Student: The target is Sigma-70 region 2 from Streptococcus: MSANRDDYYKKEYERIVNRFIWNISIYGSMSDCYDACYQEAVDEIEKLYEKAYGSEDITSGLRNWALNTIKRYYLMNKKKVSEWVS

The starting antibody Fv, numbered sequentially along each chain, is: VH: QVQLQQSGPRLVRPSQTLSLTCAISGDSISNSKVVWSWIRQSPSRGLEWLGRTRYGSGWHNDYAVSVKSRITVNPDTSRNQFTLQLNSVTPEDTALYYCARVPRRTKDTPTGFDYWGQGTLVTVSS VL: QSALTQPASVSGSPGQSITISCTGTSSDGGFILALSWYQQHPDKAPKVLLYELSKRPSGVSSRFSGSKSGNTASLTISGLQAEDQADYHCSSIAGDIGIVFGGGTKLTVL

Structure prediction before any mutation:
Amino acid sequence: MSANRDDYYKKEYERIVNRFIWNISIYGSMSDCYDACYQEAVDEIEKLYEKAYGSEDITSGLRNWALNTIKRYYLMNKKKVSEWVS
Amino acid sequence: QVQLQQSGPRLVRPSQTLSLTCAISGDSISNSKVVWSWIRQSPSRGLEWLGRTRYGSGWHNDYAVSVKSRITVNPDTSRNQFTLQLNSVTPEDTALYYCARVPRRTKDTPTGFDYWGQGTLVTVSS
Amino acid sequence: QSALTQPASVSGSPGQSITISCTGTSSDGGFILALSWYQQHPDKAPKVLLYELSKRPSGVSSRFSGSKSGNTASLTISGLQAEDQADYHCSSIAGDIGIVFGGGTKLTVL
């Protein structure tokens, strides 16, 4: 019972991350999407966490993983843009 | 309803330039929420992404490393179309060529290459 | 060689379940995080079957499902039907800007 709920949240957090990675790869670091796509992903992750009210012990690790993962890809691409412009 | 209509010659001689056109209806080439791509398919290499053009704060192009020295993708806003030019072709460039659209992914939108042209089989004969 | 590896062919009988694998060469698993599946019938353009690893577009049967384990994404077709006979392609990103396809898998329904 709880394993099925855990699997649901795992898949949903992975989906948000997958969408973010796809979108920044398609548009590249020099696009209007770059910051907007990042903020959308953050917002989706937080909304999914709010939806999991009463299950925070299970989903806080998934939330942290998702936020850290999109931040890593975001910062990695931002560093490339900075190096390119300089 | 989005439709991509391809046109261009089906036979090209080695060392010449392969040129194909993809005409868009039901969307705009300058739609900043999508990317316009060329893909080819051959028995030996399967599906192979060649390049893309997109509109943002100006036009931006990206090309696959394998063809980067020979490829150009040009948007044409007045005709609502985009073209593929592949220079210095060899028999290895014989393939079924597709244009395709790639939208920004959302939770409610099916994504990936969501609309494809009908395909153009280009033979490079020597 | 493709950065995404698929078996060249898979076969199954009507009513069975089959699985098609797509394995990335990247050690960090980044390739398969943004993976999509395409179905291609003969003489037709590919059609998106799954995106974001496992999400089905409207109109795609729930018989099609996706999953991953490590660097391998899997497409599972349950209740195999004759019309499932087609080529299946996985696609993801490569490095910073590239899009890659697997070599394709020909599914034969016996």

All structures here come from a model, and the effects on binding are computed from them rather than measured.

What happens with heavy K33S in CDR-H1, heavy R105Y in CDR-H3 and light I93V in CDR-L3?

Tutor: They are predicted to be tolerated, with binding about unchanged. Neither design can be placed reliably on the target, so there are no contacts to compare. The start remains the incumbent, the design to beat.

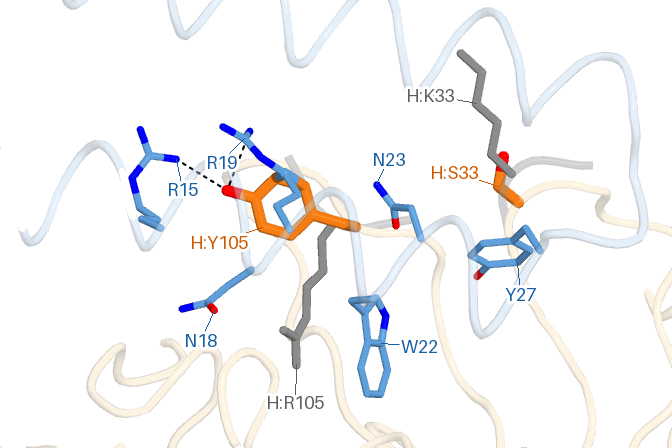
Heavy R105Y and K33S are shown with target R19, W22 and N23, old side chains in gray, new in orange and target residues in blue. The close-ups each come from a single predicted structure, whose polar contacts are dashed; the text goes by what most predictions agree on, which may be fewer bonds.

Student: What about heavy R54Q in CDR-H2 and R105Y, with light F31N in CDR-L1 and I99F in CDR-L3?

Tutor: Computed binding goes up sharply, making this the incumbent. A defined pose emerges. Heavy Q54 hydrogen-bonds to the backbone of target I26 and Y27 and rests against M30. Heavy Y105 lies on target R19, its backbone bonding to N23. The light N31 backbone bonds to target Y73, and light F99 covers target W22 and I26, a plausible home for a nonpolar ring. No single substitution can take the credit.

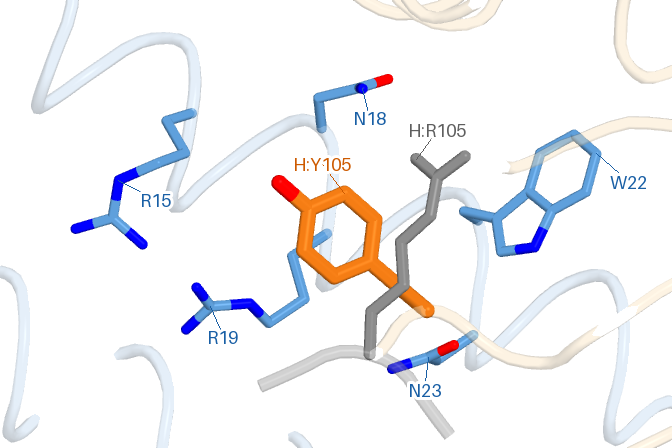
Heavy R105Y is shown with target N18, R19, W22 and N23.

Student: On that background, how does heavy R104M in CDR-H3 fare with light G29V and G30A in CDR-L1?

Tutor: The variant is predicted to bind far worse. Heavy R104 lies against target Y27 in the incumbent, while light G29 has no consistent contact and G30 only grazes target I21 and Y73. With all three replaced, the pose becomes uncertain.

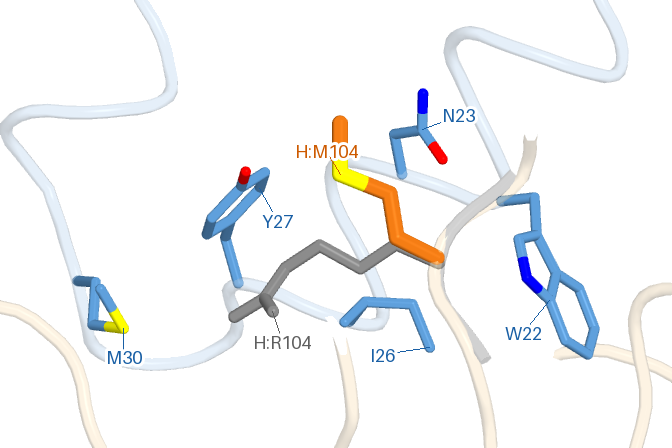
Heavy R104M is shown with target I26 and Y27.

Student: And heavy R104M with light A94T in CDR-L3?

Tutor: Computed binding falls steeply again, and no clear pose forms. Light A94 has no regular target partner in the incumbent, so suspicion falls on losing the arginine beside target Y27, though that change is not isolated.

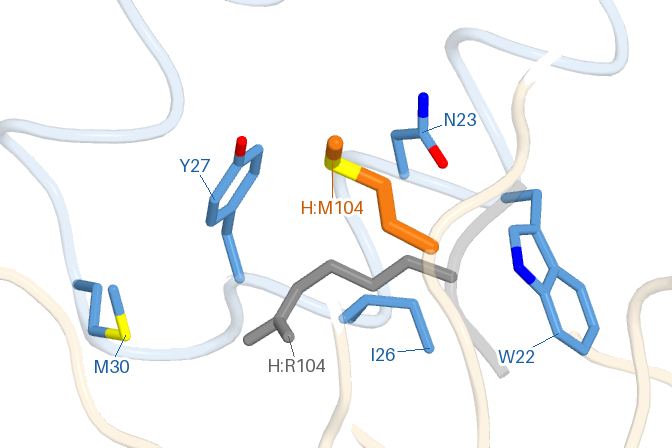
Heavy R104M appears beside target W22, I26 and Y27.

Student: Suppose the substitutions are heavy Q54W and R104F?

Tutor: They are predicted to be severely damaging, leaving no dependable pose. Tryptophan may be unable to reproduce glutamine's hydrogen bonds to the target backbone, and phenylalanine lacks arginine's reach and charge beside target Y27.

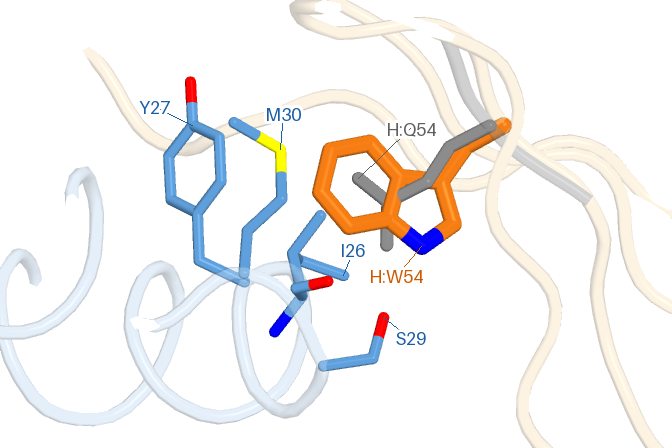
Heavy Q54W is shown with target I26, Y27 and M30.

Student: What of heavy R104M and G112E in CDR-H3, with light D96S in CDR-L3?

Tutor: This variant is much less likely to bind, by the model, and its placement is unresolved. Besides removing heavy R104, it puts a charge where heavy G112 skims target W22, and alters light D96, whose backbone bonds to target K80. Any of these could contribute.

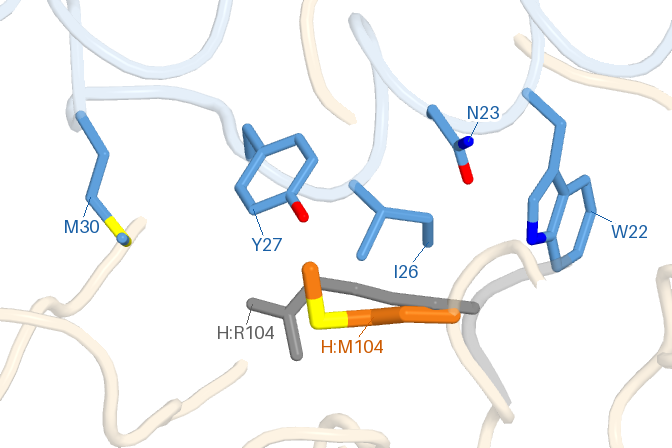
Heavy R104M is drawn with target W22, N23 and Y27.

Student: How about heavy V35I in CDR-H1, with light D96N and F99Y?

Tutor: The modelled interaction gets much weaker, with no trustworthy pose. In the incumbent, heavy V35 and light F99 both press on target I26, and F99 also meets target W22. That patch may leave little room for an extra carbon or hydroxyl, although light D96N also removes a charge near target K80.

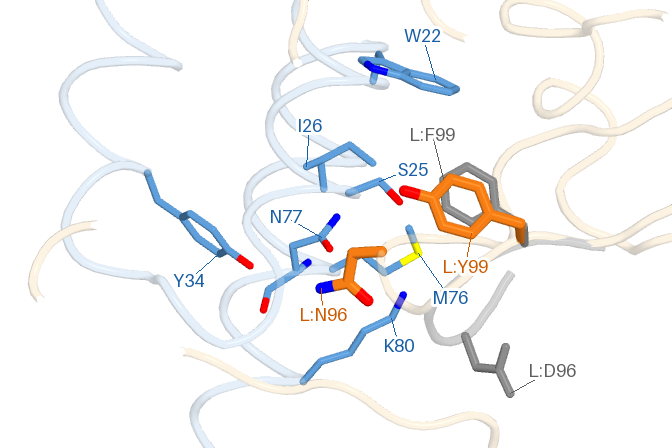
Light D96N and F99Y are laid onto the earlier design's pose, with target W22, I26 and K80.

Student: What do light G29V and A34V in CDR-L1 do together with light D96V?

Tutor: They are predicted to be advantageous, and all three join the incumbent. Light A34 touched target W22 and made a backbone hydrogen bond to N18; V34 nestles against target N18, I21 and W22. Light V96 trades the backbone bond to target K80 for one to S25, and leans on target M76, N77 and K80. Light V29 still has no lasting contact.

Elsewhere, heavy K68 reaches target W84, light D28 meets target M76, and the backbone bond to target Y73 passes from light N31 to S27. Broader nonpolar packing plausibly outweighs the contacts lost.

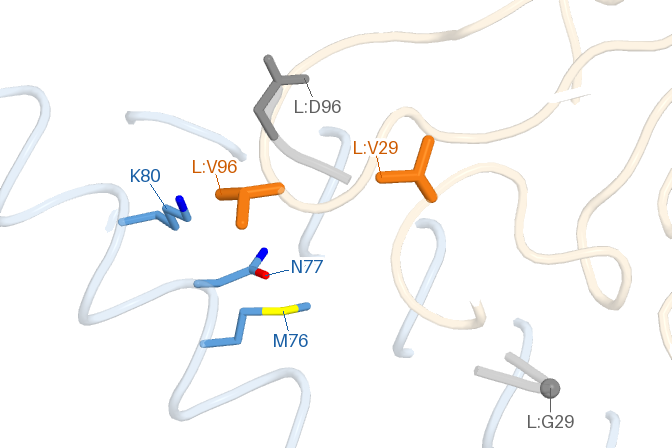
Light D96V and G29V are shown with target M76, N77 and K80, the old binder laid onto the new pose.

Student: From there, what about heavy Q54M with light D28Q in CDR-L1?

Tutor: Computed binding goes down. Heavy M54 sits against target Y27 and M30 but cannot make glutamine's hydrogen bonds. Light Q28 gives up aspartate's salt bridge to target R72 and its contact with M76. Either polar loss could explain the decline.

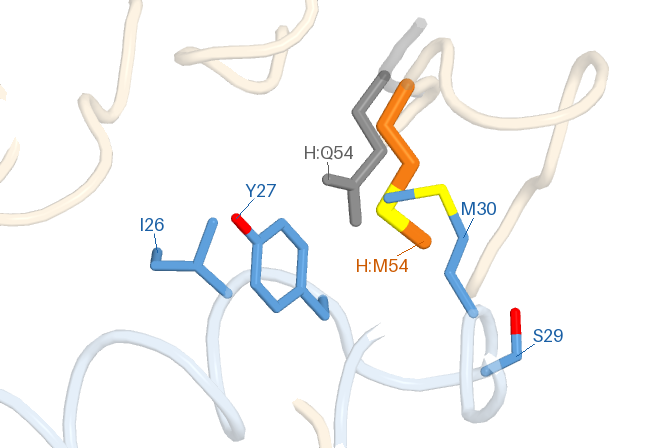
Heavy Q54M is shown with target I26, Y27 and M30.

Student: And heavy G112S with light D28E and F99V?

Tutor: The variant is predicted to bind much worse. Light V99 only brushes target W22 and I26, suggesting it is too small to replace the ring. Light E28 keeps its charge yet loses the bridge to target R72. Heavy S112, like glycine, hardly reaches target W22.

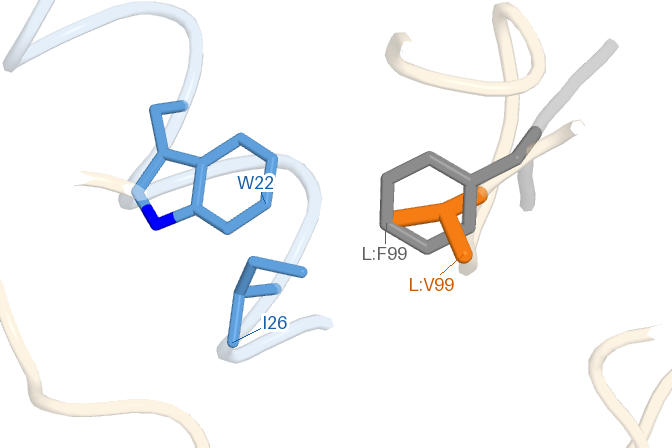
Light F99V is shown with target W22 and I26.

Student: What follows from heavy V35D and Y105N, with light S27A in CDR-L1?

Tutor: A large drop in computed binding, and no settled pose. Heavy D35 would put a charge against nonpolar target I26, and heavy N105 lacks the ring that lies on target R19. Light S27 bonds to target Y73 through its backbone, which alanine could in principle preserve.

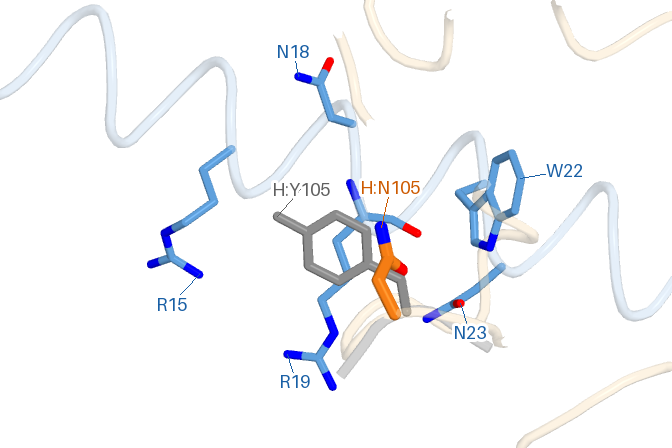
Heavy Y105N is laid onto the earlier design's pose, with target R19, W22 and N23.

Student: How does light L33D in CDR-L1 fare with light G95L and G98N in CDR-L3?

Tutor: The modelled interaction gets weaker. Both glycines only skim target S25. Light L95 gains packing on target Y73 and M76 and a backbone bond to N77, while light N98 finds no regular partner. Light D33 loses the backbone bond to target N18, and light S27 and N31 lose their bonds to target Y73. The gains apparently fail to compensate.

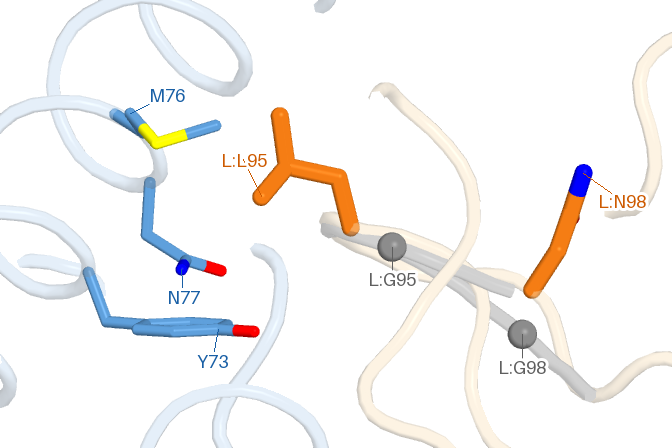
Light G95L and G98N are shown with target Y73, M76 and N77.

Student: What about heavy H60V in CDR-H2, heavy V102M in CDR-H3 and light N31F?

Tutor: Together they are predicted to be highly damaging. Heavy V60 still meets target M30, and heavy M102 adds target I26 to its W22 contact. However, light F31 cannot hydrogen-bond to target Y73, heavy Q54 loses its bond to target Y27, and heavy R104 leaves target I26. The longer methionine may displace its neighbours.

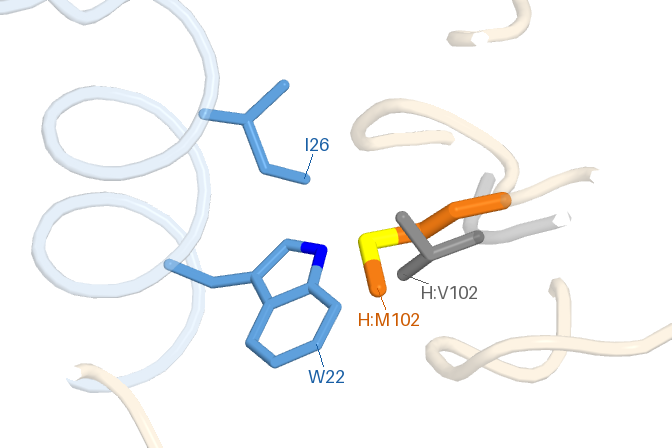
Heavy V102M is shown with target W22 and I26.

Student: And heavy Q54R with light L33F and V96D?

Tutor: By the model, binding is far less likely, and no convincing pose remains. Two substitutions restore starting residues, removing the glutamine that bonds to target I26 and Y27 and the valine lying on target M76, N77 and K80. Light L33F might also disturb the backbone bond to target N18.

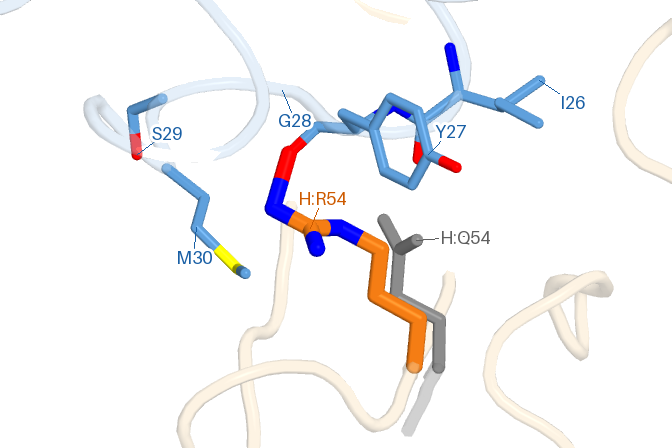
Heavy Q54R is shown with target I26, Y27 and M30.

Student: What happens with heavy V102L and light S27M and V96M?

Tutor: Computed binding goes down a long way, and the pose is again uncertain. All three side chains grow, so crowding is possible where heavy V102 meets target W22, light S27 meets target Y73, or light V96 meets target K80.

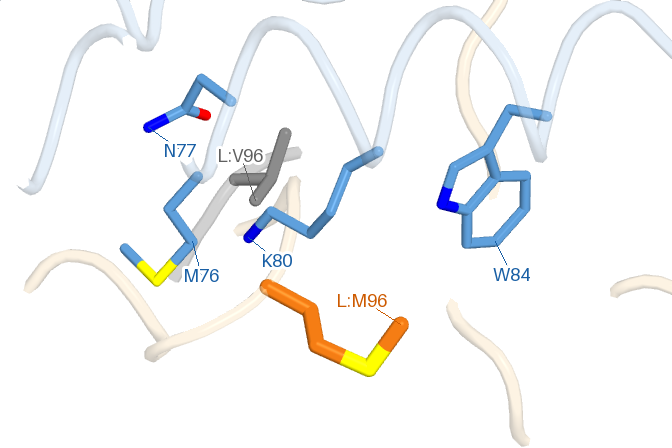
Light V96M is shown with target M76, N77, K80 and W84.

Student: How about heavy N61L in CDR-H2 with light V34L?

Tutor: That pair is predicted to bind far worse. Their own contacts do not explain it: heavy L61 still grazes target S29, and light L34 still meets target N18, I21 and W22. Elsewhere, heavy R52 loses its bond to the target I26 backbone, among other changes, so the fit may shift.

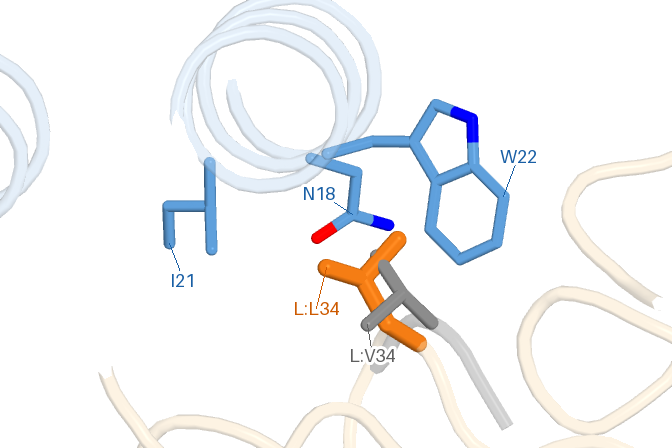
Light V34L is shown with target N18, I21 and W22.

Student: What of heavy Q54R with light I97Q in CDR-L3?

Tutor: The modelled interaction becomes much weaker. Heavy R54 rests on target Y27 and M30 without glutamine's hydrogen bonds, and heavy R52 loses its bond to target I26. Light Q97 retains little of isoleucine's packing on target W84. Light V96 gains contacts, apparently not enough to offset this.

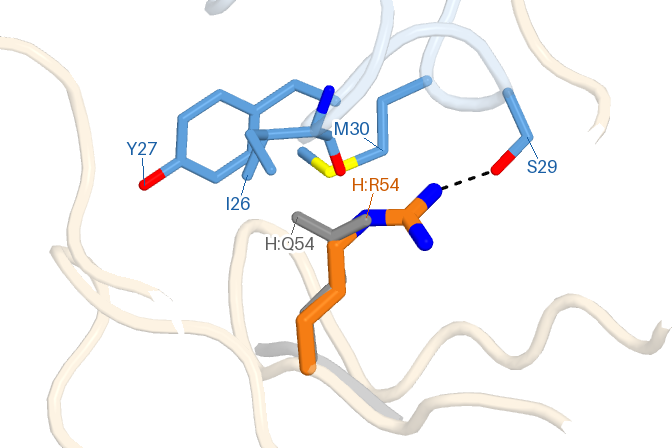
Heavy Q54R appears with target I26, Y27, S29 and M30.

Student: And light V34I with light I97N?

Tutor: This variant is predicted to bind better and becomes the incumbent. Light I34 keeps target N18, I21 and W22 as partners, while light N97 scarcely reaches target W84. The benefit may be indirect: light I93 now meets target I26, and light V96 adds target G28 and V81. Light S27 and N31 lose their bonds to target Y73, so those appear dispensable.

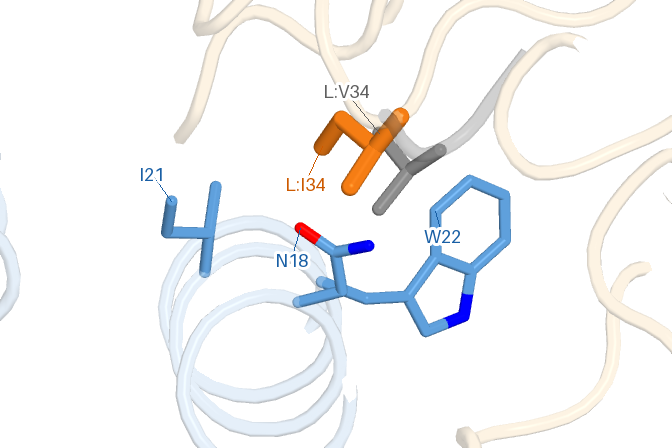
Light V34I is shown with target N18, I21 and W22.

Student: Which design is best overall?

Tutor: This incumbent, which carries heavy R54Q and R105Y with light G29V, F31N, A34I, D96V, I97N and I99F. It is predicted to bind far better than the start, with moderate confidence in its interface. Its sequence is: VH: QVQLQQSGPRLVRPSQTLSLTCAISGDSISNSKVVWSWIRQSPSRGLEWLGRTQYGSGWHNDYAVSVKSRITVNPDTSRNQFTLQLNSVTPEDTALYYCARVPRYTKDTPTGFDYWGQGTLVTVSS VL: QSALTQPASVSGSPGQSITISCTGTSSDVGNILILSWYQQHPDKAPKVLLYELSKRPSGVSSRFSGSKSGNTASLTISGLQAEDQADYHCSSIAGVNGFVFGGGTKLTVL

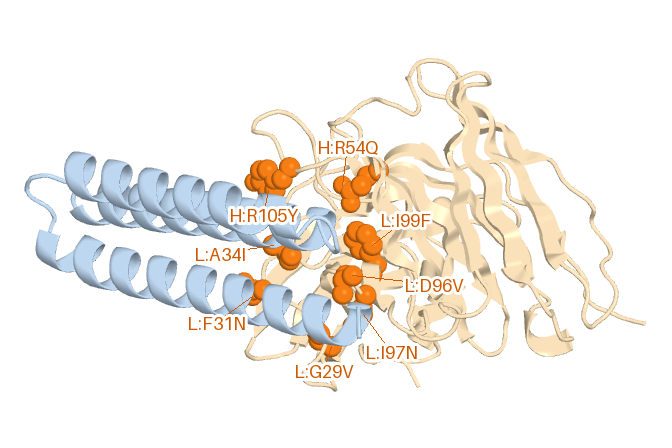
The final complex shows the target in pale blue and the binder in pale orange, with side chains changed from the start as orange spheres.

Student: What does this target want from a binder?

Tutor: The predictions favor snug nonpolar cover around target I21, W22 and I26: phenylalanine at light 99, valines at heavy 35 and 102, and a beta-branched isoleucine or valine, rather than leucine, at light 34. They favor hydrogen-bond donors for the target backbone from S25 to Y27, supplied by heavy R52 and Q54. Around these, they prefer heavy R104 against target Y27, heavy Y105 against target R19, and a compact light V96 beside target K80, V81 and W84.

They disfavor variants that replace heavy Q54 or R104, shrink light F99, enlarge those heavy-chain valines or bring acidic residues to the nonpolar patch. Because the substitutions come in groups, each preference is an inference, and added contacts alone do not ensure better predicted binding.